Side-chain swaps in an antibody Fv designed against dihydroneopterin aldolase

The target is dihydroneopterin aldolase from Halorubrum: MATDAQQACFEAGIKFGSLYHQFAGTPVSPSSTRSLEAAMAESIENQPFCESVTVAIRDDRVADAIDHENDYTELTGSLMDVEMRIEHEGVTVHTRMTMTDGYPLMEIVSIGDD

The starting Fv, numbered sequentially along each chain, is: VH: DVQLQESGPSLVKPSQTLSLTCSVTGDSVTSNSWSWIRKFPGNRLEYMGYVYASGQTYYNPSLKSRISITRDTSKNQYYLDLNSVTTEDTATYYCANIYDDYWGQGTLVTVSA VL: DIVLTQSPATLSVTPGNSVSLSCRASQSVYIRVHWYQQKSHESPRLLIKYAKTRESGIPSRFSGSGSGTDFTLSINSVETEDFGMYFCQQDDESPLTFGGGTKLEIK

Predicted structure:
Amino acid sequence: MATDAQQACFEAGIKFGSLYHQFAGTPVSPSSTRSLEAAMAESIENQPFCESVTVAIRDDRVADAIDHENDYTELTGSLMDVEMRIEHEGVTVHTRMTMTDGYPLMEIVSIGDD
Amino acid sequence: DVQLQESGPSLVKPSQTLSLTCSVTGDSVTSNSWSWIRKFPGNRLEYMGYVYASGQTYYNPSLKSRISITRDTSKNQYYLDLNSVTTEDTATYYCANIYDDYWGQGTLVTVSA
Amino acid sequence: DIVLTQSPATLSVTPGNSVSLSCRASQSVYIRVHWYQQKSHESPRLLIKYAKTRESGIPSRFSGSGSGTDFTLSINSVETEDFGMYFCQQDDESPLTFGGGTKLEIK
């Protein structure tokens, strides 16, 4: 039988997979970063067990990724930081995605409230 | 560990160019964004500008054409040049990556006749 | 430019008591406010990013809250090493700007 903590971690994985695959490849420009952040967070927060989602697109990385042929780039994991809190049956899991050693690493930060 | 270290003159005369160097260890100057931030007497902090990983720059409009941020990839350094300084430019200057929270120790530059 | 107004300018507290520091933005900055600590003769150190996310290695007595224009840094049970300057900073709109700071000092 899965524990509530194990189930919460599983839900966090599903939410991260959903967020990443629904939005990776989306065109992003400096003028669209704020609206995209809000849309991504709201899309995932509307799902069961999701307590909160924070999406922060790195403006410096977006500006840097835009080449001289285009006024936009495609959203990737390298352009954003994500924080999620998932609650299942009283157990809260805090997860994040951030660039770690050149890879947008998705990880469990803590299980249970601090 | 990423470390930043400022170097340059502590005294500059009005109308001259203030030139500072930031030496970066533990990361490549081409792998991240690097900035200059200054703290005036009275604890007011001002973001001055960035050089991005690509080499593109962003400058605070308040500094207009007086500021230049450049880098030397072979030395793993980036630089601040601030032209036509006045006593109003007296401040502690920090090199930093504000997104990843890397800061140098700061260097006080006094602009005085 | 977005102006961040911090209050109070100086906050005197006896160790063990709890405090709250305020940062108010001149326009909505969503959740893009960050809190820094700067002790004498040291460089700034990030405490809280994106209004409420505690940076790695920061004690749990530090917490942040708010969105839009009103933000709060709370320190539960202040310790002697907590005295120093506290700045909020926004990165919602360029140029990046800092608040004027709150000095936390021993009562």

All structures and changes in binding described here are computational predictions, not laboratory measurements.

In the first candidate, heavy-chain Ser54Glu seems to diminish predicted affinity relative to the starting design. This CDR-H2 serine hydrogen-bonds to the target's helical Asp64 through both side chain and backbone. Glutamate puts a longer, negatively charged group beside that carboxylate, which probably explains why the candidate has no reliable binding pose. The starting design remains the baseline.

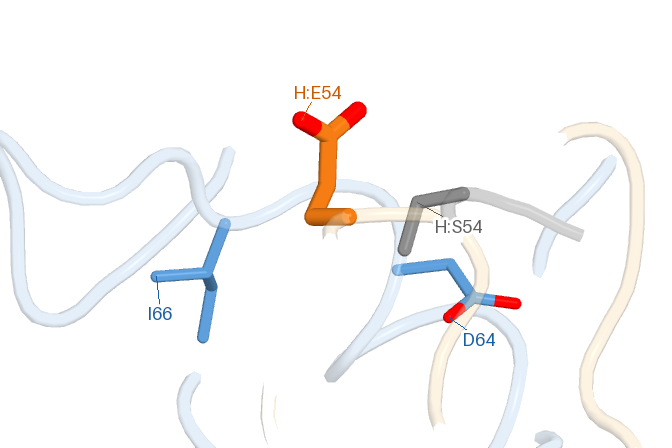
Heavy-chain Ser54Glu near target Asp64 and Ile66, with the old side chain gray, the new one orange and target residues blue. The close-ups each come from a single predicted structure, whose polar contacts are dashed; some don't hold up in repeat predictions, and the text doesn't count them.

As far as predicted binding goes, light-chain Asp92Ser is highly beneficial. The CDR-L3 aspartate lies against target Arg34 and forms a salt bridge with it, whereas serine engages that arginine through a backbone hydrogen bond. Across the interface, heavy-chain Ala53 gains a backbone hydrogen bond to target Asp64, and heavy-chain Ser54 packs against the same residue. Giving up a salt bridge may pay because a small neutral residue lets the whole Fv settle better on an acidic surface. This candidate becomes the baseline.

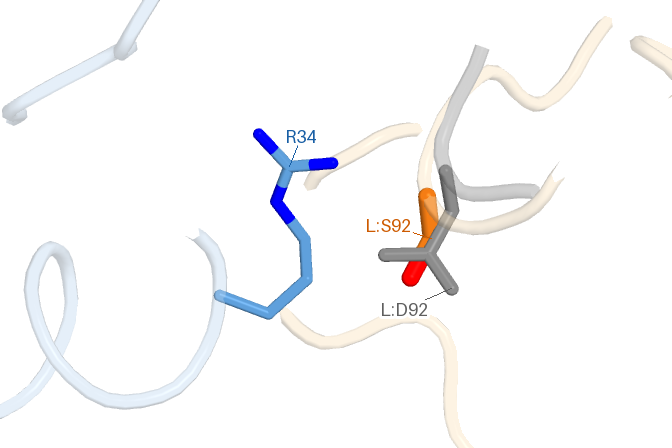
Light-chain Asp92Ser beside target Arg34.

The next candidate combines heavy-chain Ser33Arg/Gln56Lys with light-chain Arg32Leu, and the predicted verdict is a severely impaired binder. In the baseline, heavy-chain Ser33 hydrogen-bonds to target Asp60, and heavy-chain Gln56 to target Asp64 and the Ala63 backbone. Light-chain Arg32 pairs with target Glu37 and hydrogen-bonds to the Ile57 backbone. Leucine can do neither, and arginine may be too bulky to replace the serine. No dependable pose emerges, and the swaps, whose effects cannot be separated, are discarded.

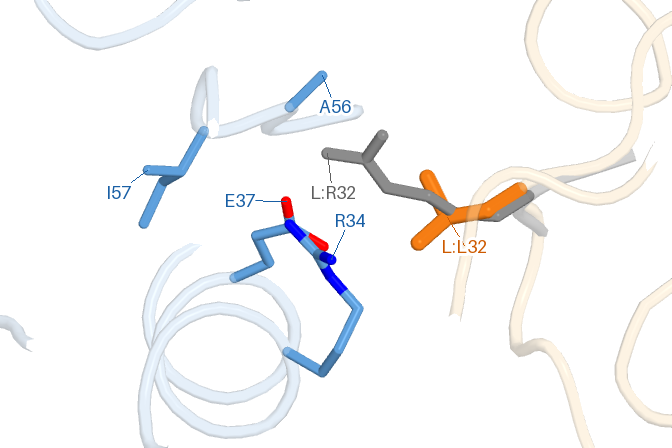
Light-chain Arg32Leu laid onto the baseline pose, near target Arg34, Glu37, Ala56 and Ile57.

The binder bearing heavy-chain Ser54Asp/Tyr99Pro is expected to stick to the target far worse than the baseline. Aspartate again sets an acid against target Asp64. In CDR-H3, proline removes the aromatic ring that rests on target Arg58 and Asp60, and it also constrains the loop's backbone. Either change could account for the lack of a credible pose, and neither is kept.

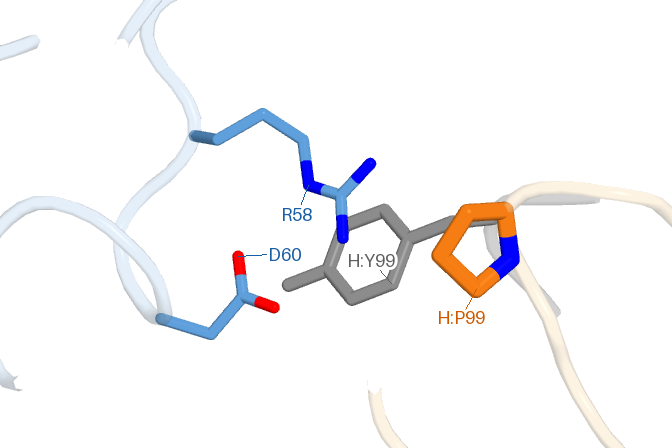
Heavy-chain Tyr99Pro laid onto the baseline pose, near target Arg58 and Asp60.

Carrying light-chain Thr53Val/Asp91Ser, the following candidate outperforms the baseline in modelled binding. Thr53 in CDR-L2 has no stable contact in the baseline, but the similarly shaped, nonpolar valine packs against the target's strand residues Thr54 and Glu83. Light-chain position 91 stays marginal, grazing target Arg34 as aspartate and Asp59 as serine. Meanwhile, light-chain Arg32 gains a salt bridge to target Asp59 and a hydrogen bond to Thr33, and heavy-chain Asn32 hydrogen-bonds to target Arg58. Better packing and the removal of an acid near Asp59 may both contribute. Both swaps enter the baseline.

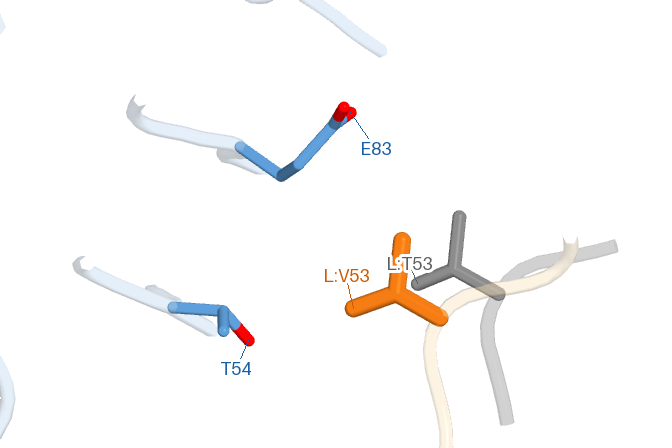
Light-chain Thr53Val with target Thr54 and Glu83.

Heavy-chain Ser54Tyr together with light-chain Tyr50Val seems to diminish predicted affinity sharply. The first swap puts a large ring where serine fits closely against target Asp64. The second takes away the CDR-L2 ring that covers target Thr54 and Ala56. Crowding at one site and lost packing at the other are both plausible, though the pose is too uncertain to say. The baseline stands.

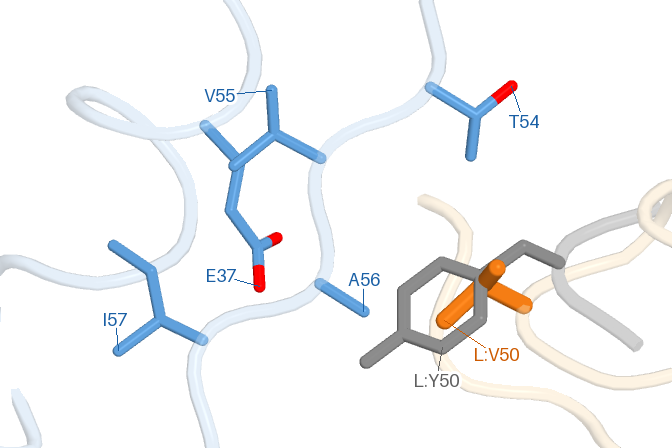
Light-chain Tyr50Val near target Glu37 and the Thr54 to Ile57 strand.

For predicted binding, heavy-chain Tyr99Leu combined with light-chain Tyr50Phe/Lys52Pro is strongly detrimental. Leucine lacks the flat face that tyrosine offers target Arg58 and Asp60. Phenylalanine retains the ring that serves target Thr54 and Ala56 but lacks its hydroxyl. Light-chain Lys52 only brushes target Ser52 and Thr54, yet proline there could distort CDR-L2. The candidate finds no trustworthy pose and is dropped, with no single swap shown to be responsible.

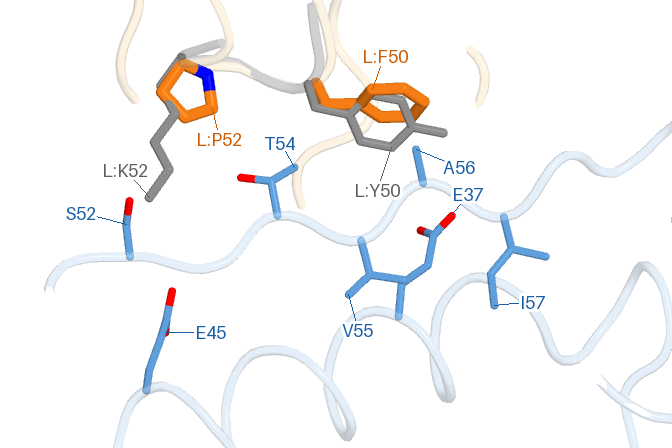
Light-chain Tyr50Phe/Lys52Pro laid onto the baseline pose, near target Glu37, Glu45, Ser52 and Thr54 to Ile57.

For light-chain Lys52Ser, the computed verdict is an equivalent binder. The lysine's faint contact with target Ser52 and Thr54 disappears, and serine makes no lasting contact in its place. The long, charged side chain therefore appears dispensable, and the baseline is unchanged.

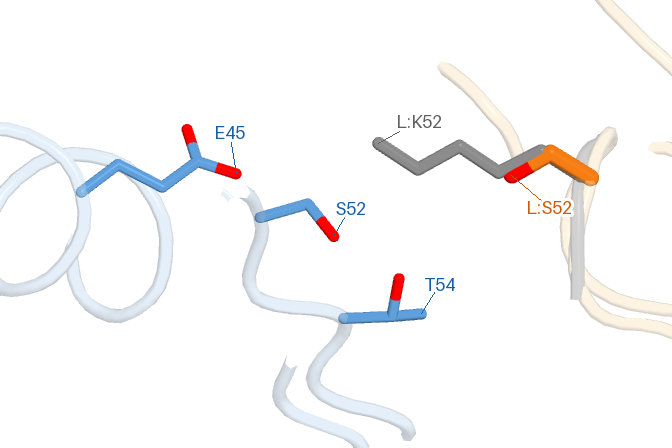
Light-chain Lys52Ser near target Glu45, Ser52 and Thr54.

The binder bearing light-chain Tyr30Phe is predicted to hold the target about as well as the baseline. In CDR-L1, tyrosine rests on target Ala38, while phenylalanine rests on Arg34 in the same helix. A ring seems able to find packing here with or without a hydroxyl. Tyrosine is retained.

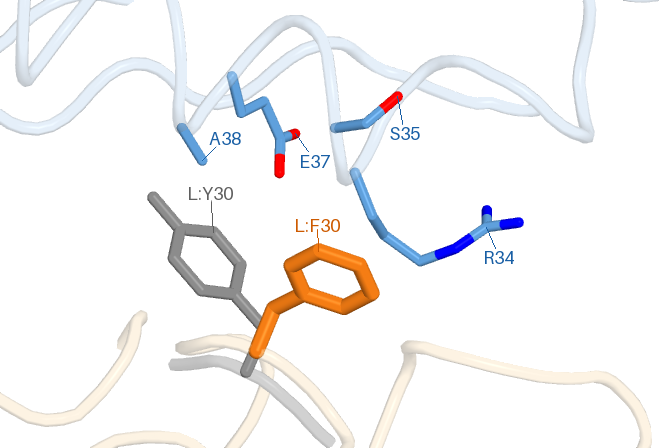
Light-chain Tyr30Phe beside target Arg34, Ser35, Glu37 and Ala38.

A candidate carrying heavy-chain Ile98Leu and light-chain Ile31Lys/Lys52Ser outperforms the baseline in predicted binding. None of the new side chains touches the target consistently, and the old ones at most grazed it. The changes appear among their neighbors: heavy-chain Asp100 recovers a salt bridge to target Arg58 seen in the starting design, and light-chain Tyr30 moves from target Ala38 onto Arg34 and Ser35. This suggests an indirect effect on loop position. Since Lys52Ser is neutral alone, the gain probably involves one or both of the other swaps. All three join the baseline.

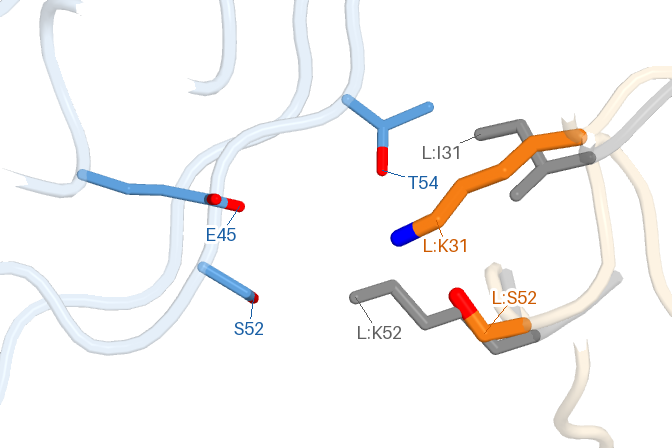
Light-chain Ile31Lys/Lys52Ser near target Glu45, Ser52 and Thr54.

Heavy-chain Gln56Tyr seems to leave predicted affinity intact. Glutamine in this CDR-H2 position hydrogen-bonds to target Asp64 and the Ala63 backbone, whereas tyrosine makes no persistent contact. Those bonds apparently add little, perhaps because neighboring binder residues already hold Asp64. The swap is not adopted.

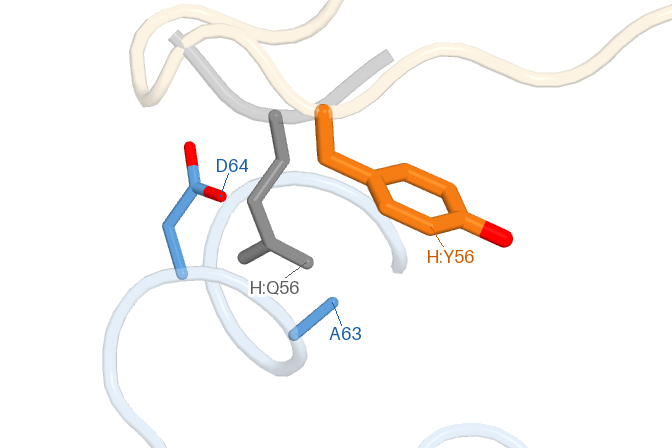
Heavy-chain Gln56Tyr near target Ala63 and Asp64.

Where modelled binding is concerned, heavy-chain Tyr99Arg/Asp100Tyr is very detrimental. The ring at position 99 no longer lies on target Arg58 and Asp60, and position 100 loses its salt bridge to Arg58. In a shifted pose, the new arginine reaches target Asp81 and Thr98 but sits close to the like charges of Arg58 and Arg61. Heavy-chain Asn32 and Ala53 lose their hydrogen bonds, and light-chain Tyr30 leaves target Ser35. Turning CDR-H3 more positive probably suits this basic patch poorly, and the baseline stays.

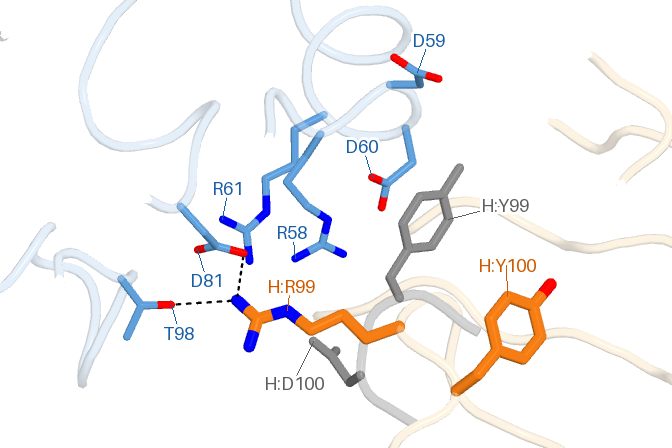
Heavy-chain Tyr99Arg/Asp100Tyr with target Arg58 to Arg61, Asp81 and Thr98.

The predicted verdict on heavy-chain Tyr52Arg is a binder on a par with the baseline. Arginine preserves the tyrosine's packing against target Asp60, Ala63 and Asp64 and adds a salt bridge to Asp64. Heavy-chain Tyr50 also comes to rest on target Asp60, but heavy-chain Gln56 loses its hydrogen bonds. Gains and losses may simply cancel, and the swap is not carried forward.

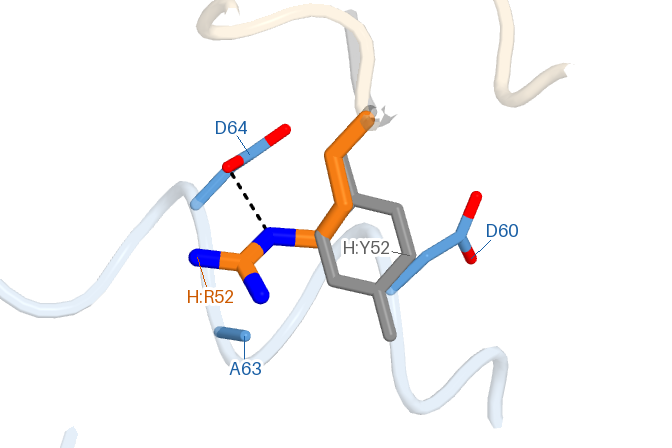
Heavy-chain Tyr52Arg against target Asp60, Ala63 and Asp64.

With heavy-chain Asp100Glu, the binder is expected to stick about as well as the baseline. The longer acid keeps the salt bridge to target Arg58 and also reaches Arg61. Exposed ion pairs often yield little net energy, and the extra flexibility may offset this one. Aspartate stays.

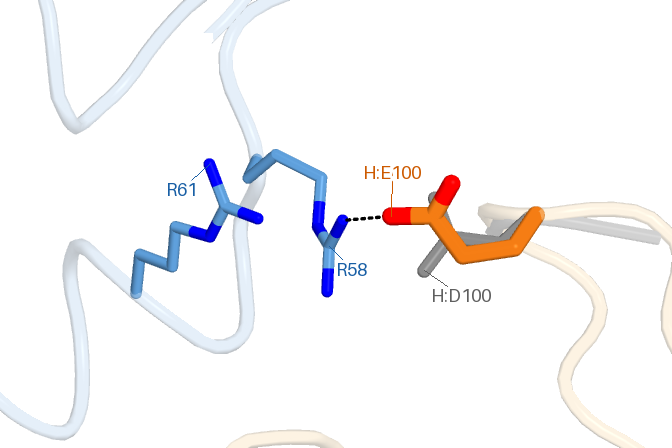
Heavy-chain Asp100Glu with target Arg58 and Arg61.

The candidate carrying heavy-chain Ala53Glu and light-chain Arg32Glu greatly underperforms the baseline in computed binding. Heavy-chain Glu53 keeps the backbone bond to target Asp64 and adds a salt bridge to Arg61. Light-chain Glu32 pairs with target Arg34, but it forfeits the arginine's bonds to Thr33, Glu37, Ile57 and Asp59 and now faces the like charge of Glu37. Light-chain Ser92 also loses its backbone bond to target Arg34, while light-chain Ser91 gains one. The charge reversal is the likelier cause, although it is not tested alone. Neither swap is kept.

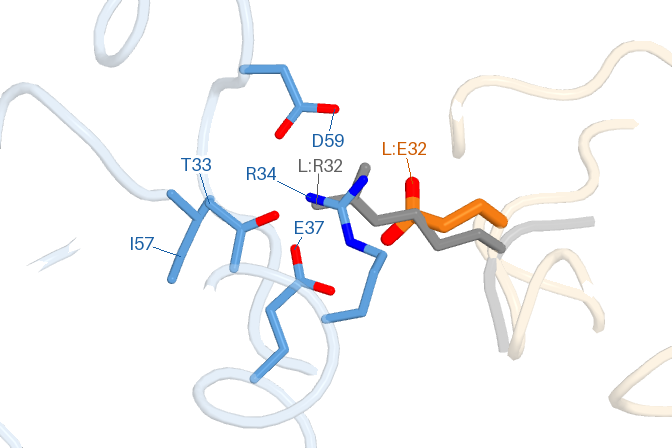
Light-chain Arg32Glu among target Thr33, Arg34, Glu37, Ile57 and Asp59.

The best design overall carries heavy-chain Ile98Leu and light-chain Ile31Lys/Lys52Ser/Thr53Val/Asp91Ser/Asp92Ser. It has a confidently modelled interface and is predicted to bind far better than the starting Fv.

Its sequence is: VH: DVQLQESGPSLVKPSQTLSLTCSVTGDSVTSNSWSWIRKFPGNRLEYMGYVYASGQTYYNPSLKSRISITRDTSKNQYYLDLNSVTTEDTATYYCANLYDDYWGQGTLVTVSA VL: DIVLTQSPATLSVTPGNSVSLSCRASQSVYKRVHWYQQKSHESPRLLIKYASVRESGIPSRFSGSGSGTDFTLSINSVETEDFGMYFCQQSSESPLTFGGGTKLEIK

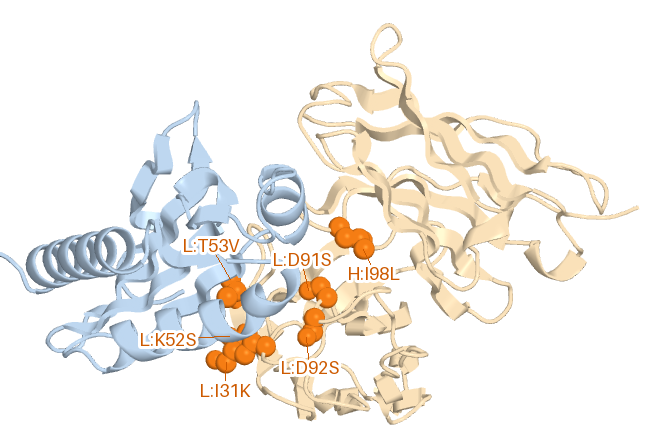
The final complex, with the target pale blue, the binder pale orange and side chains that differ from the start as orange spheres.

Against the target's Asp60 to Asp64 helix, the predictions favor small hydrogen-bonding residues at heavy-chain positions 33 and 54, with a large packing side chain, tyrosine or arginine, at 52. Target Arg58 appears best met by heavy-chain Tyr99 and an acid of either length at 100. On the light chain, they favor Arg32 to link target Glu37 and Asp59, a ring at 30 along the Arg34 helix, and Tyr50 and Val53 over the strands. Small neutral residues suit light-chain positions 91 and 92, leaving light-chain Glu93 to pair with target Arg34. Light-chain position 52 accepts serine, and heavy-chain 56 accepts tyrosine.

The predictions argue most directly against an acid at heavy-chain position 54. On the weaker evidence of combined swaps, they also discourage replacing light-chain Arg32, light-chain Tyr50 or heavy-chain Tyr99, and adding bulk at heavy-chain 33 or 54. An extra salt bridge is no assurance of better predicted binding to this target, where the fit and charge of the surrounding residues seem to matter more.